The target is flavodoxin from Porphyromonadaceae: MKTIGLLYSKSTAFTAEVGARIAEAWGEGIEYVDIDTARLEDVEKHSALILGTPTYFNGELPSAWSEFLPEVEDADFTGKKVAIYGPGDQVGSPMSFADGVGILAEFFEALGAEIVGRTSEEGYSYEQSLAAREGSFLGLILDPTNQPELTDRRLSAWVKELKRELV

The starting binder is a nanobody, numbered sequentially along its chain: QVQLVESGGGLVQAGGSLRLSCTASGRTRFLYRFAWFRQAPGKEREFLATVYWFSDNTYYMDSVKGRFTISRDKGKNTVYLQMDSLKPEDTAVYYCTAKSILIPGYDYWGQGTQVTVSS

Co-folded model of the target and the binder:
């Protein structure tokens, strides 16, 4: 009875749209968790998590995430696999490109989680990102502002690979 | 609540070196970005350098790049500013700042440490 928890806020429109597409492509065994109302138990019961977040001004997490993270800050996520996706704007925010993905990765790694679903930096042009580590991204970065035509291909490939990594 | 305490300031001759320390205490687990600022008498606070706690990424203003080095020691919950080739215009109160994942938009500040560079 292992399930995947899909965590994002409904108040973040593009992130939520992508989240709905992930759930549809995944099919059975995935459950949406609304981080605006979730508690630790709503997250702990899942064997793996998929997290969605945008990045706000100066590379910050949205308030929904920063208000939720205290619920889990003392939890033990050893043995959990965590995959992360989010939009970025490589032209508008080149020094903090998709930093929210990197910040969540660091937070959950500190709790013992294994970060999975890493992607290539190929085809992006930015200056700095907290989501970049050792030649790849810590998750899936989508750029609806500058590269909207690549969203479908990037997302489909990522979900296909994640099904292999999480099964 | 986070408390930041700077140390290592003092008097040094031009061309000399100093290492400042900033130790964090309290709710520090998810501090992710530390920075150093300085303020000379009659001037506004000036940003100098940033280090990201988890990734060790750094960023420097051009005025100090190559002379100042920011670093961190996770085991001591401490950030450092190594200052080399000091000049009289580096004379200021030096402040450590930190930002938490849990409180976006807010920076914690230390009380500062005086650095004086004589000719």
């Amino acid at each position: 009875m292992k399930t995947i928890g899909l965590l994002y806020s409904k108040s973040t429109a593009f992130t939520a749209e992508v989240g709905a597409r992930i759930a549809e492509a995944w099919g059975e065994g995935i459950e949406y968790v609304d981080i605006d109302t979730a508690r630790l138990e709503d997250v702990e019961k899942h064997s793996a998590l998929i997290l969605g977040t945008p990045t706000y001004f100066n590379g910050e997490l949205p308030s929904a995430w920063s208000e939720f993270l205290p619920e889990v800050e003392d939890a033990d996520f050893t043995g959990k696999k965590v995959a992360i996706y989010g939009p970025g704007d490589q032209v508008g925010s080149p020094m903090s490109f998709a930093d929210g993905v990197g910040i969540l990765a660091e937070f959950f790694e500190a709790l013992g989680a294994e970060i999975v679903g890493r992607t290539s930096e190929e085809g992006y042009s930015y200056e700095q990102s907290l989501a970049a580590r050792e030649g790849s991204f810590l998750g899936l970065i989508l750029d609806p502002t500058n590269q909207p035509e690549l969203t479908d291909r990037r997302l489909s490939a990522w979900v296909k690979e994640l099904k292999r990594e999480l099964v | 609540q986070v408390q930041l305490v700077e140390s290592g300031g003092g008097l040094v001759q031009a061309g000399g070196s100093l290492r400042l320390s900033c130790t964090a205490s309290g709710r520090t687990r998810f501090l992710y970005r530390f920075a150093w600022f300085r303020q000379a008498p009659g001037k506004e606070r000036e940003f100098l350098a940033t280090v990201y706690w988890f990734s060790d990424n750094t960023y420097y203003m051009d005025s100090v790049k190559g002379r100042f080095t920011i670093s961190r020691d996770k085991g001591k919950n401490t950030v450092y500013l190594q200052m080399d080739s000091l000049k009289p215009e580096d004379t200021a109160v030096y402040y450590c700042t930190a930002k938490s994942i849990l409180i976006p938009g807010y920076d914690y500040w230390g009380q500062g440490t005086q650095v004086t560079v004589s000719s």

Nothing here has been measured; every structure and outcome is a computer prediction.

In the first trial, binder L102 in CDR3 rests against target L69 and P70. With L102->I, would the binder hold the target more firmly?

Prediction: Yes, more firmly, and this becomes the best design so far. Isoleucine touches only P70, but binder I101 gains a backbone hydrogen bond to target S66, and binder P104 reaches target S63. The branched side chain may help seat the surrounding loop.

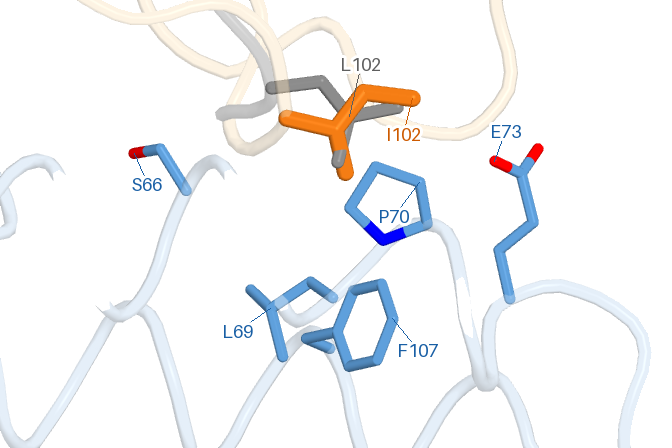
L102->I near target L69, P70 and F107, with the old side chain gray, the new one orange and target residues blue. Dashes in these pictures mark polar contacts in a single prediction; a bond that most other predictions lack is treated as absent in the text.

Binder I102 sits on target P70. Would skipping a trial of I102->T mean missing a better binder?

Prediction: No, binding falls sharply. Threonine touches target P70 and F107, and new polar contacts form elsewhere. It keeps isoleucine's branching but is smaller and carries a hydroxyl, probably a poor match for this nonpolar patch.

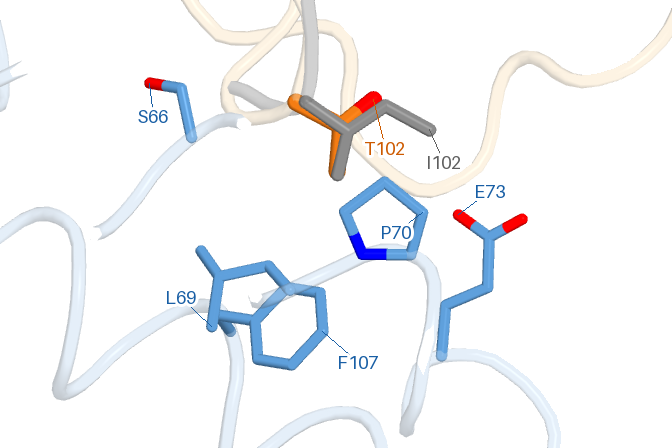
I102->T beside target L69, P70 and F107.

Binder R33 in CDR1 makes a hydrogen bond to the backbone of target N58 and a salt bridge with E60. Is R33->K likely to strengthen binding?

Prediction: No, it weakens it, so arginine stays for now. Lysine makes no lasting contact, and the CDR3 contacts with target S63 and S66 gained in the first trial disappear. Its shorter reach and single amino group may make both partners hard to hold.

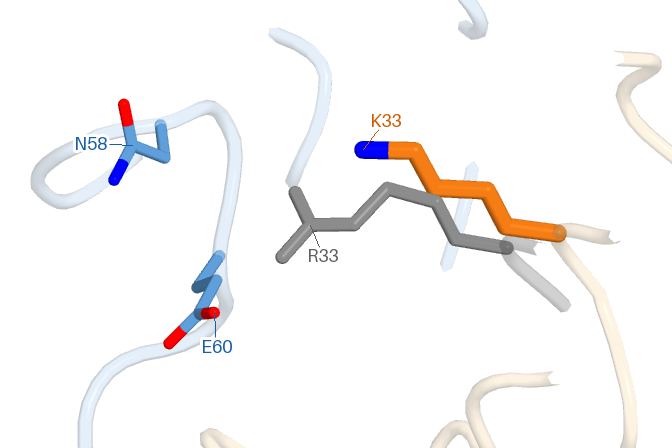
R33->K beside target N58 and E60.

Binder S55 in CDR2 only grazes target L130. Would S55->W give a firmer hold than the best design so far?

Prediction: Yes, and the replacement is carried forward. Tryptophan lies against target I103, E106 and L130 and forms a hydrogen bond to the L130 backbone. Its broad ring probably fills space between helix and loop that serine leaves empty.

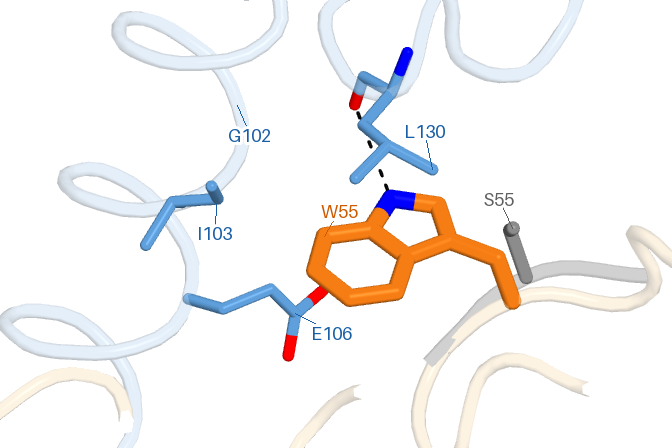
S55->W among target I103, E106 and L130.

Binder Y52, also in CDR2, leans on target L130. If I drop Y52->R, do I miss a better binder?

Prediction: No, it fares far worse. The complex cannot be placed reliably, so there are no new contacts to read. Swapping an aromatic ring for a charge beside a leucine is a plausible cause.

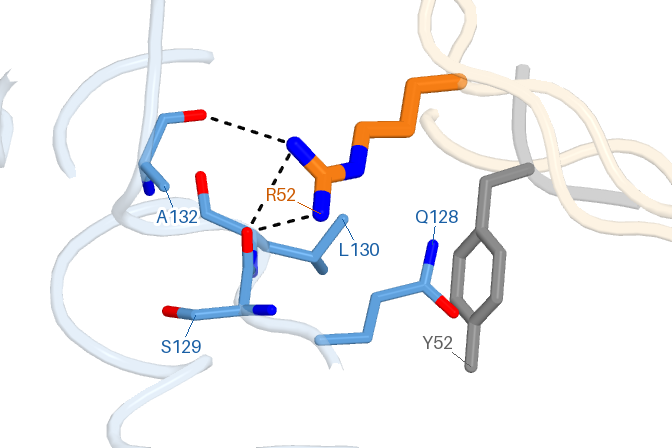
Y52->R near target Q128, S129 and L130.

In the best design so far, binder F30 in CDR1 touches target F107 and A110. Binder I101 touches target I103 and F107 and bonds to S66, while binder I102 covers target L69, P70 and F107. Are F30->L, I101->V and I102->N together likely to strengthen binding?

Prediction: No, they weaken it greatly. L30 loses target A110, V101 trades F107 for L69, and N102 keeps only P70. Thinner nonpolar cover over target F107 may be responsible, though no single replacement can be blamed.

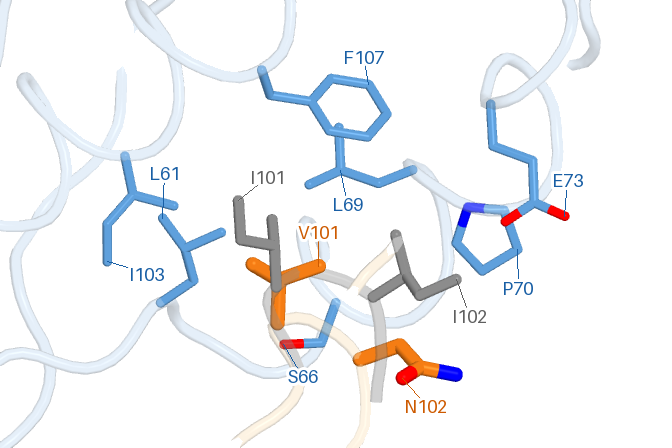
I101->V and I102->N near target L69, P70, I103 and F107.

Binder R33 holds target N58 and E60, binder N57 in CDR2 has a hydrogen bond to target Q128, and binder D107 in CDR3 has no stable contact. Would a trial combining R33->K, N57->Y and D107->T grip more firmly?

Prediction: Yes, and all three enter the best design so far. Y57 lies along target Q128 and L130 and bonds to the S129 backbone. K33 keeps the N58 bond but loses the salt bridge, and T107 makes no lasting contact. Tyrosine's added surface is a plausible source of the gain, especially as R33->K alone was unfavorable, but its effect is not isolated.

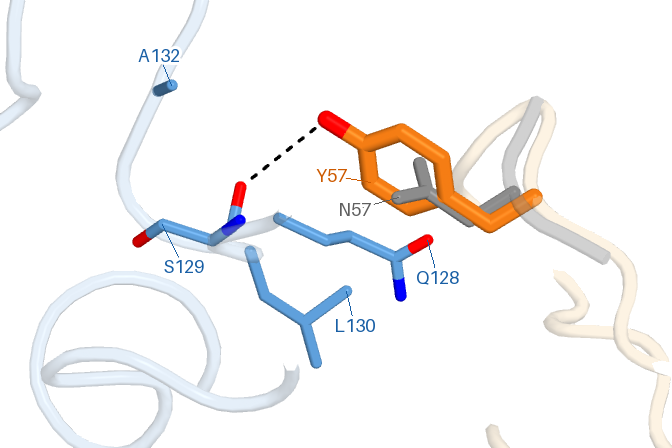
N57->Y beside target Q128, S129 and L130.

Binder Y32 in CDR1 rests on target I103. I'm tempted to leave out Y32->H; would I lose a better binder?

Prediction: No, binding declines steeply. Histidine hardly reaches target I103, and the salt bridge between binder K99 and target E60 is lost. The smaller, more polar ring probably covers the isoleucine poorly.

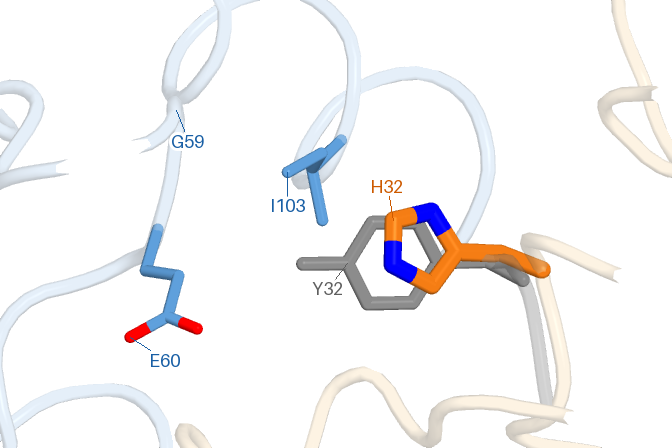
Y32->H near target G59, E60 and I103.

Binder W55 spans target I103, E106 and L130 and bonds to the L130 backbone. Is W55->F likely to improve binding?

Prediction: No, it weakens it substantially. Phenylalanine keeps target E106 and L130 but loses I103 and the hydrogen bond. An aromatic ring alone seems insufficient; tryptophan's size and ring NH probably both matter.

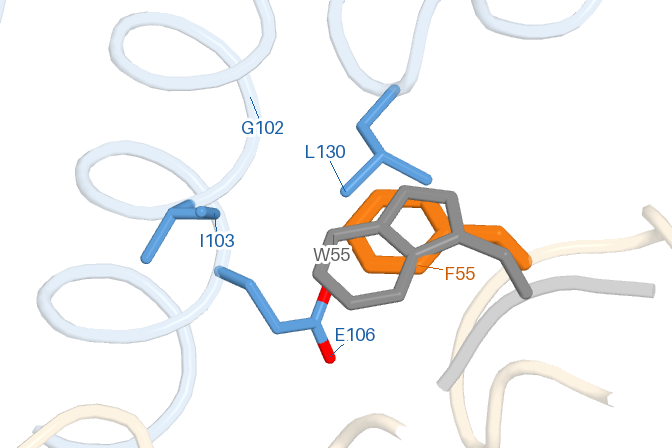
W55->F among target I103, E106 and L130.

Binder W55 bridges target I103, E106 and L130, binder I101 touches target I103 and F107, and the backbone of binder G105 in CDR3 bonds to target E60. Would W55->G, I101->L and G105->S together hold the target more firmly?

Prediction: No, much less firmly. No dependable binding arrangement emerges, so contacts cannot explain the result. Removing the tryptophan side chain is one suspect among the three changes.

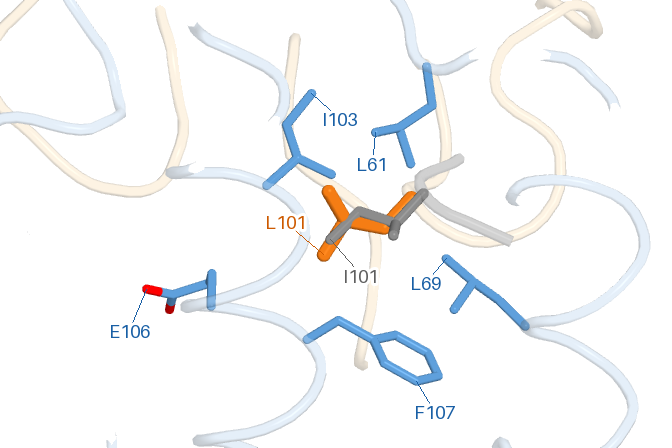
I101->L near target I103, E106 and F107.

Binder Y57 lies on target Q128 and L130 and bonds to S129, binder Y59 in CDR2 now has no steady partner, and binder I101 sits on target I103 and F107. Would passing over Y57->F, Y59->V and I101->Y together cost me a better binder?

Prediction: No, this trial does far worse. F57 loses the S129 bond, and V59 finds no partner. Y101 adds target L61, L69 and a backbone bond to S66, yet binder R29 and F30 lose target A110. The missing hydroxyl at 57 or crowding by the ring at 101 could outweigh the extra contacts.

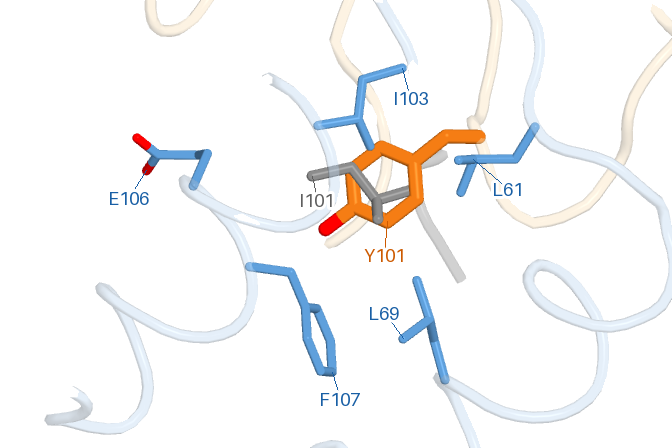
I101->Y among target L61, L69, I103 and F107.

Binder K99 in CDR3 forms a salt bridge with target E60, which also bonds to binder G105, while binder W55 covers target I103, E106 and L130. Are W55->S, K99->E and G105->S together likely to strengthen binding?

Prediction: No, they weaken it severely. S55 only skims target E106 and R133, E99 has no stable contact, and S105 merely brushes target E60. Repulsion between the two glutamates may contribute, but the tryptophan is lost in the same step.

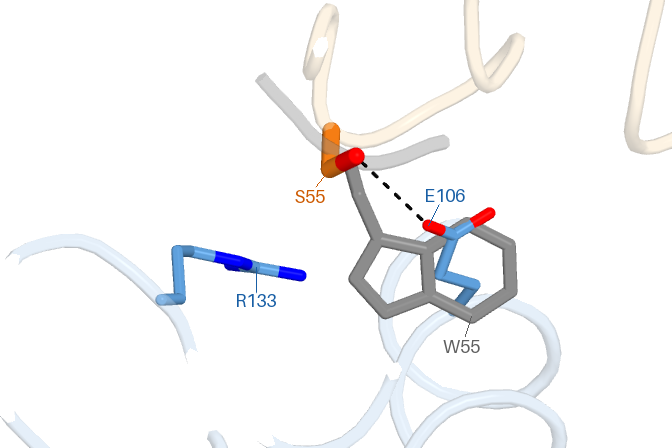
W55->S near target E106 and R133, with the old binder laid onto the new pose.

Binder W55 has the same three partners, target I103, E106 and L130. Would W55->S by itself give a firmer hold?

Prediction: No, a much looser one. Serine scarcely meets target Q128 and L130, and binder Y57 loses L130 as well. Removing tryptophan is thus enough for a large drop, perhaps because it also supports its neighbors.

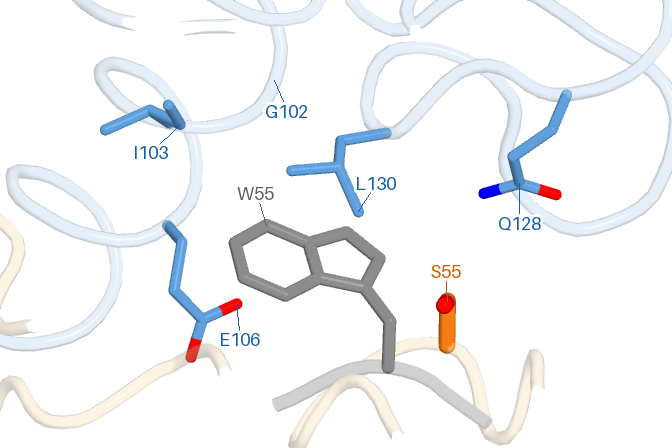
W55->S near target I103, E106, Q128 and L130.

Binder Y52 touches target L130, binder Y57 runs along target Q128 to L130, and binder G105 bonds to target E60. If I skip the trial of Y52->W, Y57->S and G105->T, do I miss a better binder?

Prediction: No, binding drops heavily. W52 still rests on L130, but S57 loses the S129 bond and only grazes its other partners, and T105 loses the E60 bond. Either loss could matter, and the effect of W52 cannot be separated out.

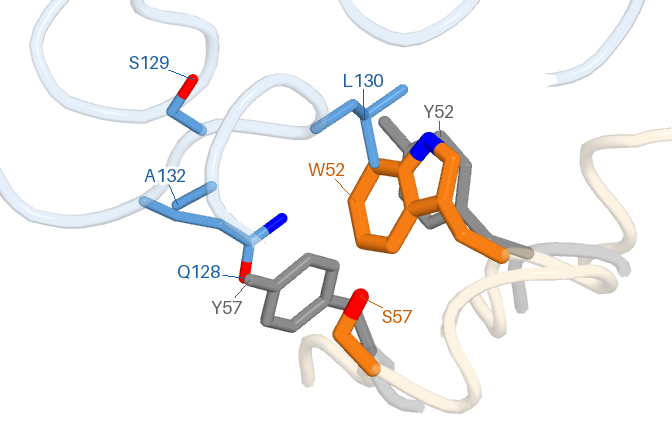
Y57->S and Y52->W beside target Q128, S129 and L130.

Binder I101 nestles against target I103 and F107. Is I101->L alone likely to strengthen binding?

Prediction: No, it weakens it considerably. Leucine keeps both partners and adds target E106, but binder W55 loses target I103 and binder I102 loses target P70. The two side chains are the same size, so the different branching probably unsettles the neighboring fit.

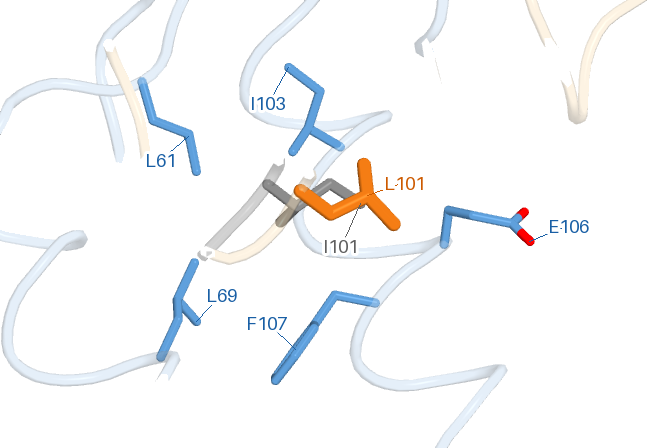
I101->L among target I103, E106 and F107.

Starting again from binder I101 on target I103 and F107, would I101->S hold more firmly?

Prediction: No, far less firmly. Serine makes a backbone hydrogen bond to target S66 but loses both nonpolar contacts. It is probably too small and polar to cover this surface.

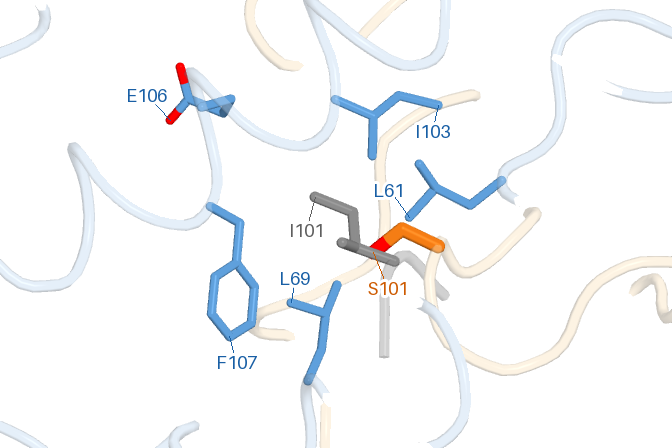
I101->S near target L69, I103 and F107.

Binder W55 and Y57 share target L130 and reach I103, E106, Q128 and S129 between them, while binder I102 touches target L69, P70, E73 and F107. Would dropping the combination of W55->S, Y57->N and I102->L mean missing a better binder?

Prediction: No, binding declines sharply. S55 and N57 make only glancing contact with the target loop, and L102 keeps just L69 and F107. All three restore starting residues, and the result fits the earlier trials, although W55->S alone already causes a large loss.

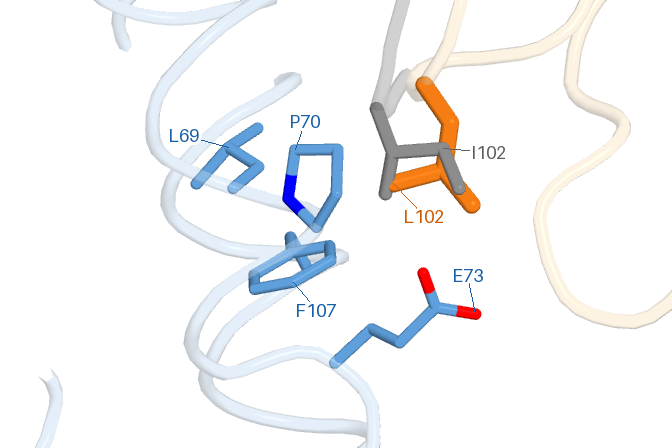
I102->L beside target L69, P70, E73 and F107.

The best design overall comes from the seventh trial and carries R33->K, S55->W, N57->Y, L102->I and D107->T. It is predicted to bind far better than the start, with a confidently modelled interface.

Its sequence is: QVQLVESGGGLVQAGGSLRLSCTASGRTRFLYKFAWFRQAPGKEREFLATVYWFWDYTYYMDSVKGRFTISRDKGKNTVYLQMDSLKPEDTAVYYCTAKSIIIPGYTYWGQGTQVTVSS

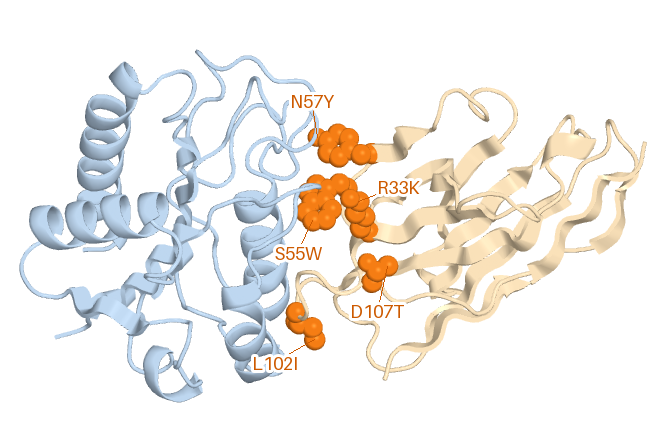
The whole final complex, with the target pale blue, the binder pale orange and the side chains that differ from the start as orange spheres.

What does this target want from a binder?

The predictions favor closely fitted nonpolar side chains over target L69, P70, I103 and F107. Isoleucine suits binder positions 101 and 102, supported by F30 and Y32. At binder position 55 they favor tryptophan, which links target I103 and E106 to L130 and bonds to its backbone. Binder Y52 and Y57 complete the cover of that loop, though Y57 is only tested alongside other replacements.

Around these contacts, the favored design pairs binder R27 with target E73 and binder K99 with target E60, and keeps G105 for its backbone bond to E60. K33 and T107 have no demonstrated benefit of their own.

The predictions argue against small polar residues at binder positions 55, 101 and 102, arginine at 52 and, less certainly, an acid at 99. Even the mild-looking Y32->H, W55->F and I101->L are predicted to be costly, which suggests that exact shape counts as much as general chemistry.